Client: Which surface does this nanobody cover on its target, sirohydrochlorin cobaltochelatase from Methanosarcinales?

Target sequence: MDEIGILVMGHGSKLPYNKEIVESVAKNLAKKHDIRVQTAYMGMNEPSIEEGLRMLAETGVKRIVAVPIFLAHGVHTLKDIPRVLGVSEGKTESITVNGNTVEVSYAGPLGADERIADIAFSRVQEVL

Starting nanobody: QVQLQESGGGLVQAGGSLRLSCTTSGLTSIIVDMSWFRQAPGEEREFVGAIEVKNGNTDYADSVKGRFTISRDNAKNTFYLQMNSLKTEDTAVYYCAALVDDPDYPGLYYNYWGQGTQVTVSS

Structure prediction before any mutation:
Amino acid sequence: MDEIGILVMGHGSKLPYNKEIVESVAKNLAKKHDIRVQTAYMGMNEPSIEEGLRMLAETGVKRIVAVPIFLAHGVHTLKDIPRVLGVSEGKTESITVNGNTVEVSYAGPLGADERIADIAFSRVQEVL
Amino acid sequence: QVQLQESGGGLVQAGGSLRLSCTTSGLTSIIVDMSWFRQAPGEEREFVGAIEVKNGNTDYADSVKGRFTISRDNAKNTFYLQMNSLKTEDTAVYYCAALVDDPDYPGLYYNYWGQGTQVTVSS
Repeated sequence: MDEIGILVMGHGSKLPYNKEIVESVAKNLAKKHDIRVQTAYMGMNEPSIEEGLRMLAETGVKRIVAVPIFLAHGVHTLKDIPRVLGVSEGKTESITVNGNTVEVSYAGPLGADERIADIAFSRVQEVL
Repeated sequence: QVQLQESGGGLVQAGGSLRLSCTTSGLTSIIVDMSWFRQAPGEEREFVGAIEVKNGNTDYADSVKGRFTISRDNAKNTFYLQMNSLKTEDTAVYYCAALVDDPDYPGLYYNYWGQGTQVTVSS
């Protein structure tokens, strides 16, 4: 377990809302699962995905699982993120940072999960 | 350096109550949450609950919700786990831990743990 780090990836925005969501997800993952978690962004917020990978790799974790906080696949999750990571969705590749080898796996977006419908219904209830 | 020390463990009958304490020394502003975990023999350590240092908000595992309460006394640098309606399944070593955002070690992580205190619930 102390061999794994999670890279929680967001789109990034000049507005605070994406960063707030990504940080909330990261905190809850770290809090409940006792796993090191680092946030990263495609743009407009720091660190970048590339820098977040380096930061985690340098902590001594042996495997990084990169998870995109996106509802669905799109150009970013299918092309941009895999290009930066050097890893296709569902695959694992080795990277070397300052002489240390780390495996990187790229997980899918949130997708069609029943829990998202529960959240959506809560939002409906808030305006009734 | 941050040190955490649990106390208050012991033997208690099912249905009873027990209060655990976690005293802290040398804590810094990098602490995000103070949390309780437990581990029964042969099992993985599991999350019990947490209190967010900034705002006092609490979060609990489903298995203990409604029975366990986390509170704090800032004047004594102490966090508490009040355990009510105890069941034999609550038997475990209980640990307090600090979730930190440490600029020297990137990422949120539990960098500091207590030594643990045994809780045994008899039928």

Consultant: It covers a lysine-rich helix carrying the target's K27, K31 and K32, the following loop around D34, a strand through V37 and Q38, and part of a second helix. Numbering runs sequentially along each chain, not by an antibody scheme. All structures, and all judgments of whether binding rises, falls or holds, are computed rather than measured.

Client: The starting design is our reference until a variant beats it. The binder's Y105, in CDR3, only grazes the target's R36. What does Y to R at position 105 do to affinity?

Consultant: It raises predicted affinity, so this becomes the reference. The arginine also just grazes R36, and the binder's Y109 loses contact with the target's I35. The contacts don't explain the gain.

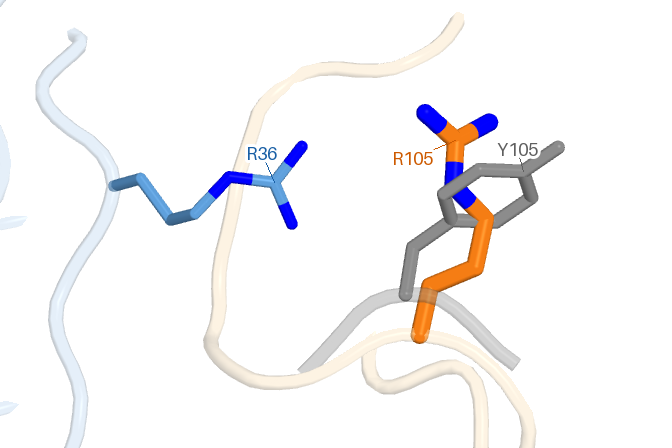
Y to R at position 105 near the target's R36, with the old side chain gray, the new one orange and target residues blue. Each close-up shows one of several predicted models, with close polar atoms joined by dashes; some don't hold up in repeat predictions, and the text doesn't count them.

Client: The binder's P106 rests against the target's M55 and T59, and its backbone hydrogen-bonds to R36. I'm planning P to Y at position 106. What happens?

Consultant: Predicted binding stays put, and so does the reference. Tyrosine keeps those contacts and adds the target's E58. There seems to be room for a larger ring, but little reward.

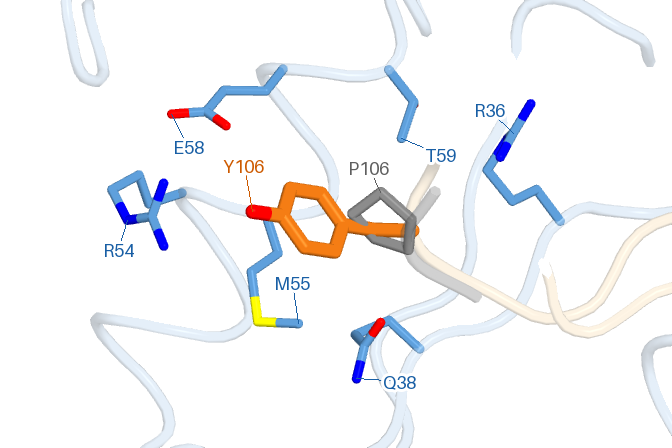
P to Y at position 106, with the target's R36, M55, E58 and T59.

Client: The binder's L99, early in CDR3, packs against the target's A30 and K31. How does binding shift, if at all, with L to M at position 99?

Consultant: It shifts sharply downward in the prediction, and the binder can no longer be placed reliably. Branched leucine may fit this helix face better than the longer, floppier methionine.

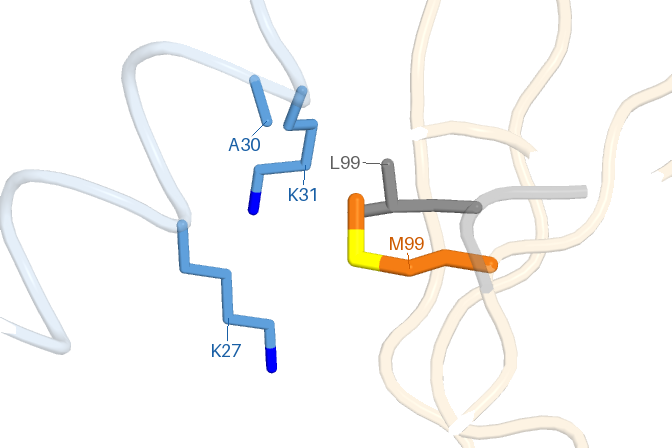
L to M at position 99, with the target's K27, A30 and K31.

Client: The binder's Y110 lies against the target's K31 and D34 and hydrogen-bonds to the K31 backbone. Is Y to H at position 110 an upgrade?

Consultant: No, it's a predicted downgrade. Histidine still touches K31 and hydrogen-bonds to D34, but the backbone bond is gone, and nearby contacts rearrange. The shorter ring probably cannot match tyrosine's reach.

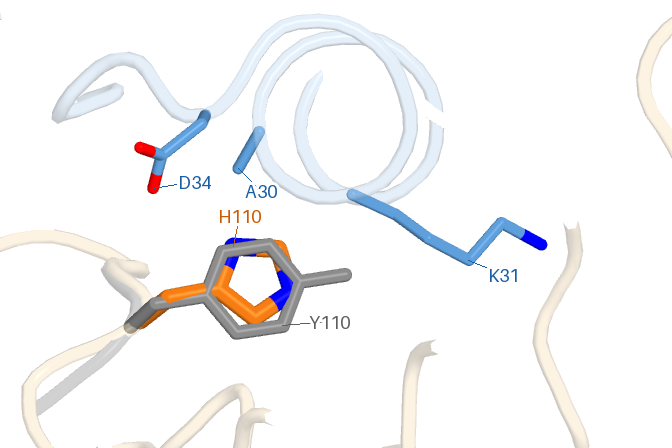
Y to H at position 110, with the target's A30, K31 and D34.

Client: The binder's Y109 leans on the target's R36. Is the variant with Y to R at position 109 going to bind worse?

Consultant: Yes, it's expected to. Arginine forms salt bridges with the target's E3 and D34, bonds to the D34 backbone and touches I35 and R36. But it also brings positive charge close to R36, which may outweigh those gains.

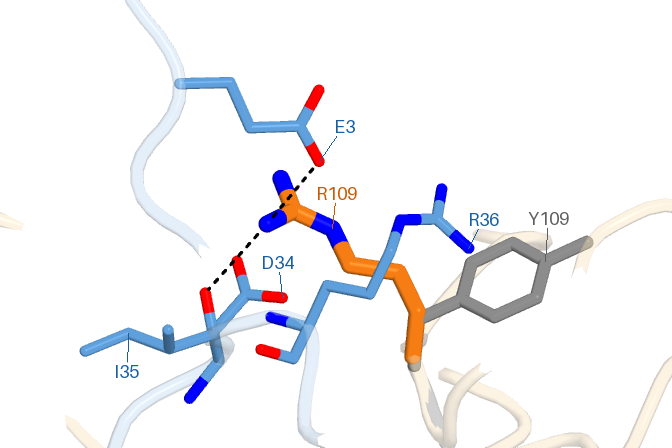
Y to R at position 109, with the target's E3, D34, I35 and R36.

Client: In CDR2, the binder's D59 touches the target's K31 and forms salt bridges with both K31 and K32. With D to Q at position 59, does the binder hold on any differently?

Consultant: Yes, it's predicted to lose much of its hold, with no dependable binding position left. Glutamine is polar but neutral, so it presumably cannot replace an acid between two lysines.

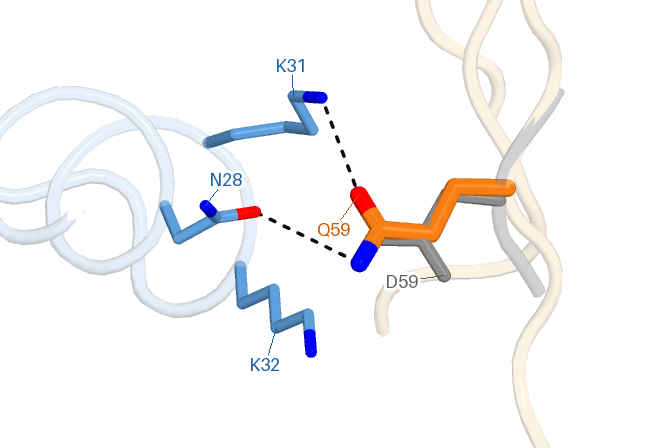
D to Q at position 59, with the target's N28, K31 and K32.

Client: What does D to W at position 59 do, replacing that same lysine-pairing aspartate?

Consultant: It lowers predicted affinity steeply, again leaving the placement uncertain. Aromatic rings can lie along lysines, but two very different neutral residues both fare badly here, which suggests the charge matters.

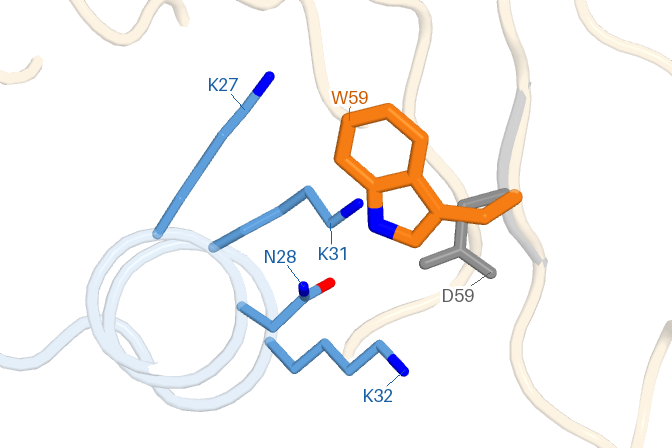
D to W at position 59, laid onto the earlier design's pose, with the target's K27, K31 and K32.

Client: Back to the binder's Y109, against the target's R36. What happens with Y to D at position 109?

Consultant: Predicted binding decreases. Aspartate forms no salt bridge with R36. Its backbone bonds to that of the target's V37 instead, and the binder's P106 leaves the target's T59. Both charges fare worse than tyrosine, so the loss of a large ring may be the common cost.

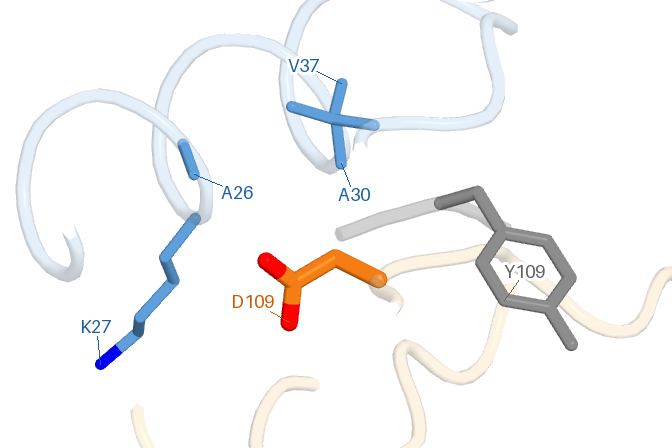
Y to D at position 109, with the old binder laid onto the new pose and the target's A26, K27, A30 and V37.

Client: The binder's D33, in CDR1, forms a salt bridge with the target's K27. Its L108 touches K27 and pairs backbones with the target's V37. How does binding shift with D to W at position 33 plus L to W at position 108?

Consultant: It doesn't shift appreciably in the model, so neither swap is kept. W33 lies against K27 and K31. W108 keeps the V37 pairing, packs against the target's A26 and K27, and hydrogen-bonds to E23. However, K27 loses its salt bridges to both D33 and the binder's E52. Gains and losses may cancel, though the swaps can't be judged separately.

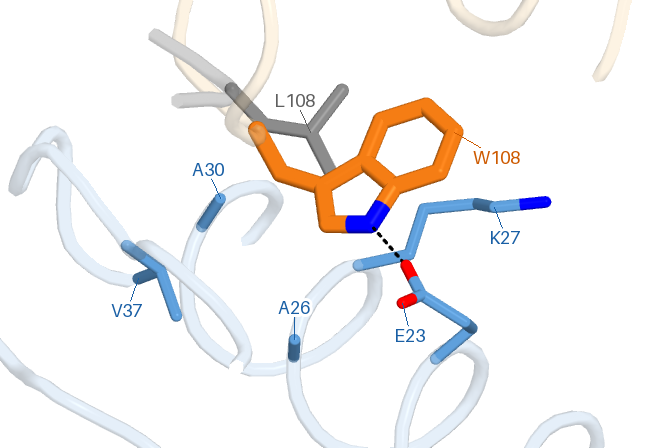
L to W at position 108, with the target's E23, A26, K27, A30 and V37.

Client: The reference still has Y109 against the target's R36. Is Y to W at position 109 an upgrade?

Consultant: Yes, it's a predicted upgrade, and the new reference. The binder shifts on the target. W109 packs against the target's A26 and K27, hydrogen-bonds to E23 and takes over the backbone pairing with V37. Tryptophan plausibly suits this spot because its broad ring covers nonpolar helix surface while its NH can bond to an acid. Unlike the previous variant, this one fills the spot while keeping the binder's D33.

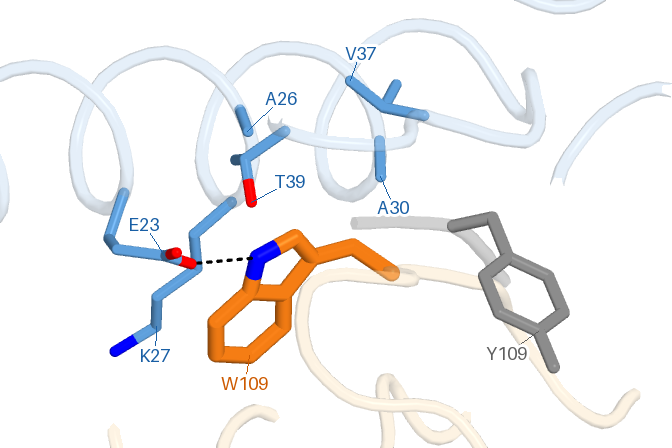
Y to W at position 109, with the old binder laid onto the new pose and the target's E23, A26, K27 and V37.

Client: The binder's S35, in CDR1, brushes the target's K31, and its A50, in CDR2, packs against that lysine. Will S to N at position 35 with A to K at position 50 bind worse?

Consultant: Yes, far worse by prediction. Both new residues touch K31, but K50 sets one positive charge beside another, and the binder's V32, D33 and F37 each lose a lysine contact. Repulsion and crowding are likely, though neither swap can be blamed alone.

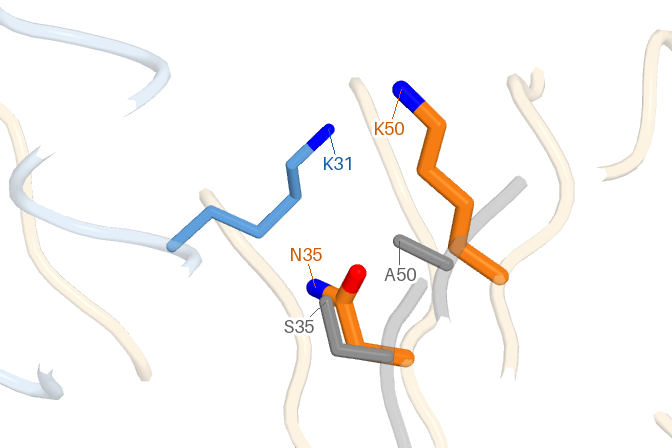
S to N at position 35 and A to K at position 50, with the target's K31.

Client: The backbone of the binder's P106 now bonds to the target's Q38, and G107 pairs backbones with T39. Does P to D at position 106 with G to P at position 107 change the hold?

Consultant: Yes, the modelled hold weakens greatly. D106 finds no lasting partner. P107 bonds to Q38 but loses the T39 pairing, and the binder's W109 loses its bond to the target's E23. Proline has no backbone NH and bends the chain, so it may disrupt the pairing, but the aspartate could contribute too.

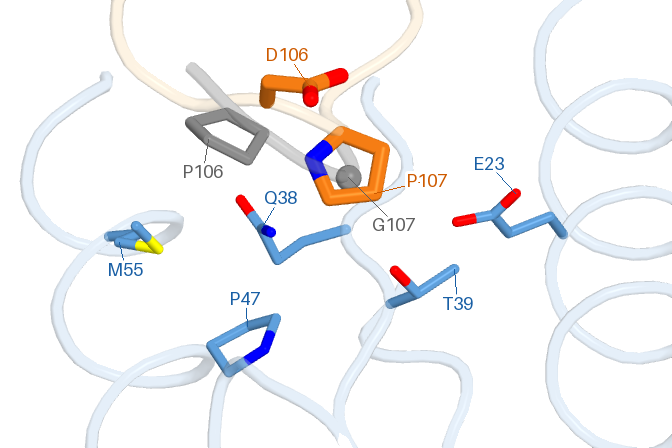
P to D at position 106 and G to P at position 107, with the target's Q38, T39 and P47.

Client: The binder's V32, in CDR1, touches the target's K27, while D101, in CDR3, has no consistent contact. What do V to N at position 32 and D to L at position 101 do together?

Consultant: They raise predicted affinity, and both enter the reference. N32 only skims K27, and L101 skims the target's E23. The binder's F37 gains contact with the target's H33, and its P106 with the target's P47. Removing an acid near E23 might help, but neither swap is isolated.

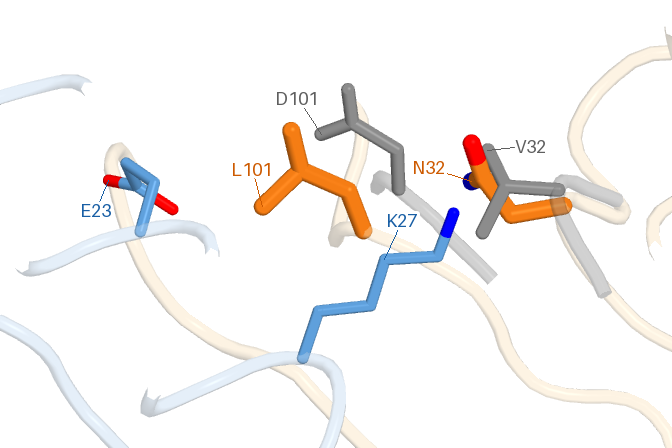
V to N at position 32 and D to L at position 101, with the target's E23 and K27.

Client: The binder's L108 now sits against the target's Q38. I'm planning L to V at position 108. What happens?

Consultant: Predicted binding decreases sharply. Valine touches the target's R36 instead, and the binder's F37 loses the target's H33. Being shorter and branched next to the backbone, valine may fit this stretch poorly.

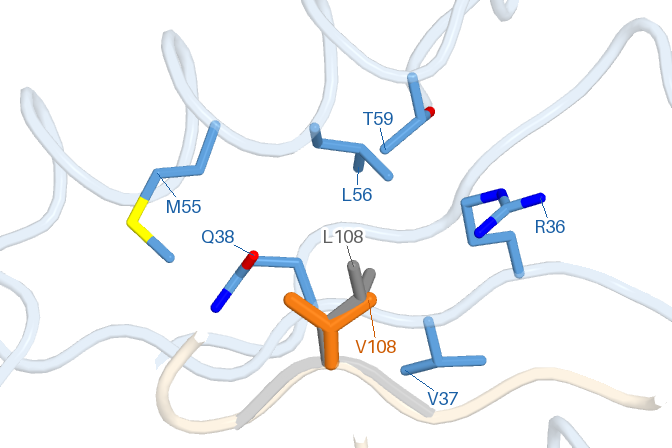
L to V at position 108, with the target's R36, V37 and Q38.

Client: The binder's G107 hydrogen-bonds through its backbone to the target's T39. How does binding shift with G to K at position 107?

Consultant: It shifts far downward in the prediction, despite added contacts. Lysine keeps the backbone pairing, reaches the target's Q38 and P47, and forms a salt bridge with E23. But it approaches the target's positive K19, and the binder's P106 loses P47. Repulsion and bulk may both count against it.

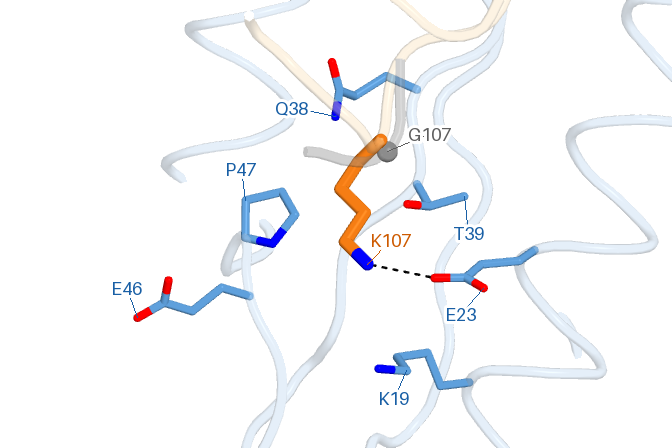
G to K at position 107, with the target's K19, E23, T39 and P47.

Client: At that same glycine beside the target's T39, is G to M at position 107 an upgrade?

Consultant: No, it's a predicted downgrade, though milder than with lysine. Methionine keeps the pairing and packs against the target's E23 and T39, but the binder's W109 loses its E23 bond and P106 again loses P47. Since a neutral side chain also hurts, glycine's small size or flexibility probably matters.

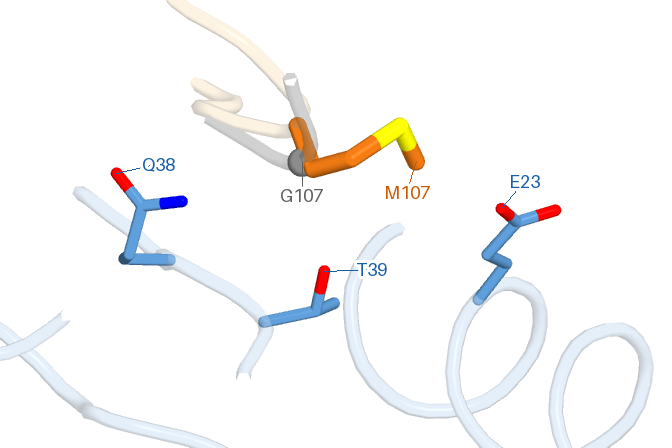
G to M at position 107, with the target's E23, Q38 and T39.

Client: Which design comes out best overall?

Consultant: The one combining V to N at position 32, D to L at position 101, Y to R at position 105 and Y to W at position 109. It is predicted to bind far better than the start, with a confidently modelled interface.

Final sequence: QVQLQESGGGLVQAGGSLRLSCTTSGLTSIINDMSWFRQAPGEEREFVGAIEVKNGNTDYADSVKGRFTISRDNAKNTFYLQMNSLKTEDTAVYYCAALVLDPDRPGLWYNYWGQGTQVTVSS

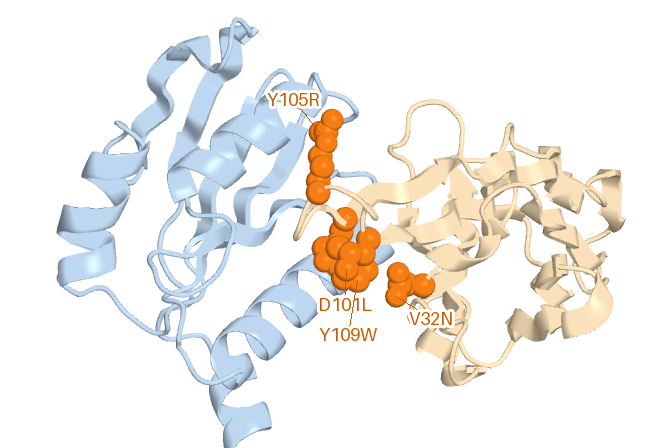
The whole final complex, with the target pale blue, the binder pale orange and side chains that differ from the start as orange spheres.

Client: So what does this target want from a binder?

Consultant: The predictions favor acids facing its lysines: the binder's D33 and E52 at K27, and especially D59 at K32. They favor leucine at position 99 against the target's A30 and K31, and tryptophan at 109 over A26 and K27, bonding to E23. Along the target's strand, they favor backbone pairing with V37 and T39, with glycine at the binder's 107, leucine over valine at 108 and tyrosine over histidine at 110.

They disfavor neutralizing position 59, putting either charge at 109, adding a side chain at 107 and, more tentatively, placing positive charge near the target's K19 or K31. Extra contacts, even salt bridges, don't guarantee better predicted binding.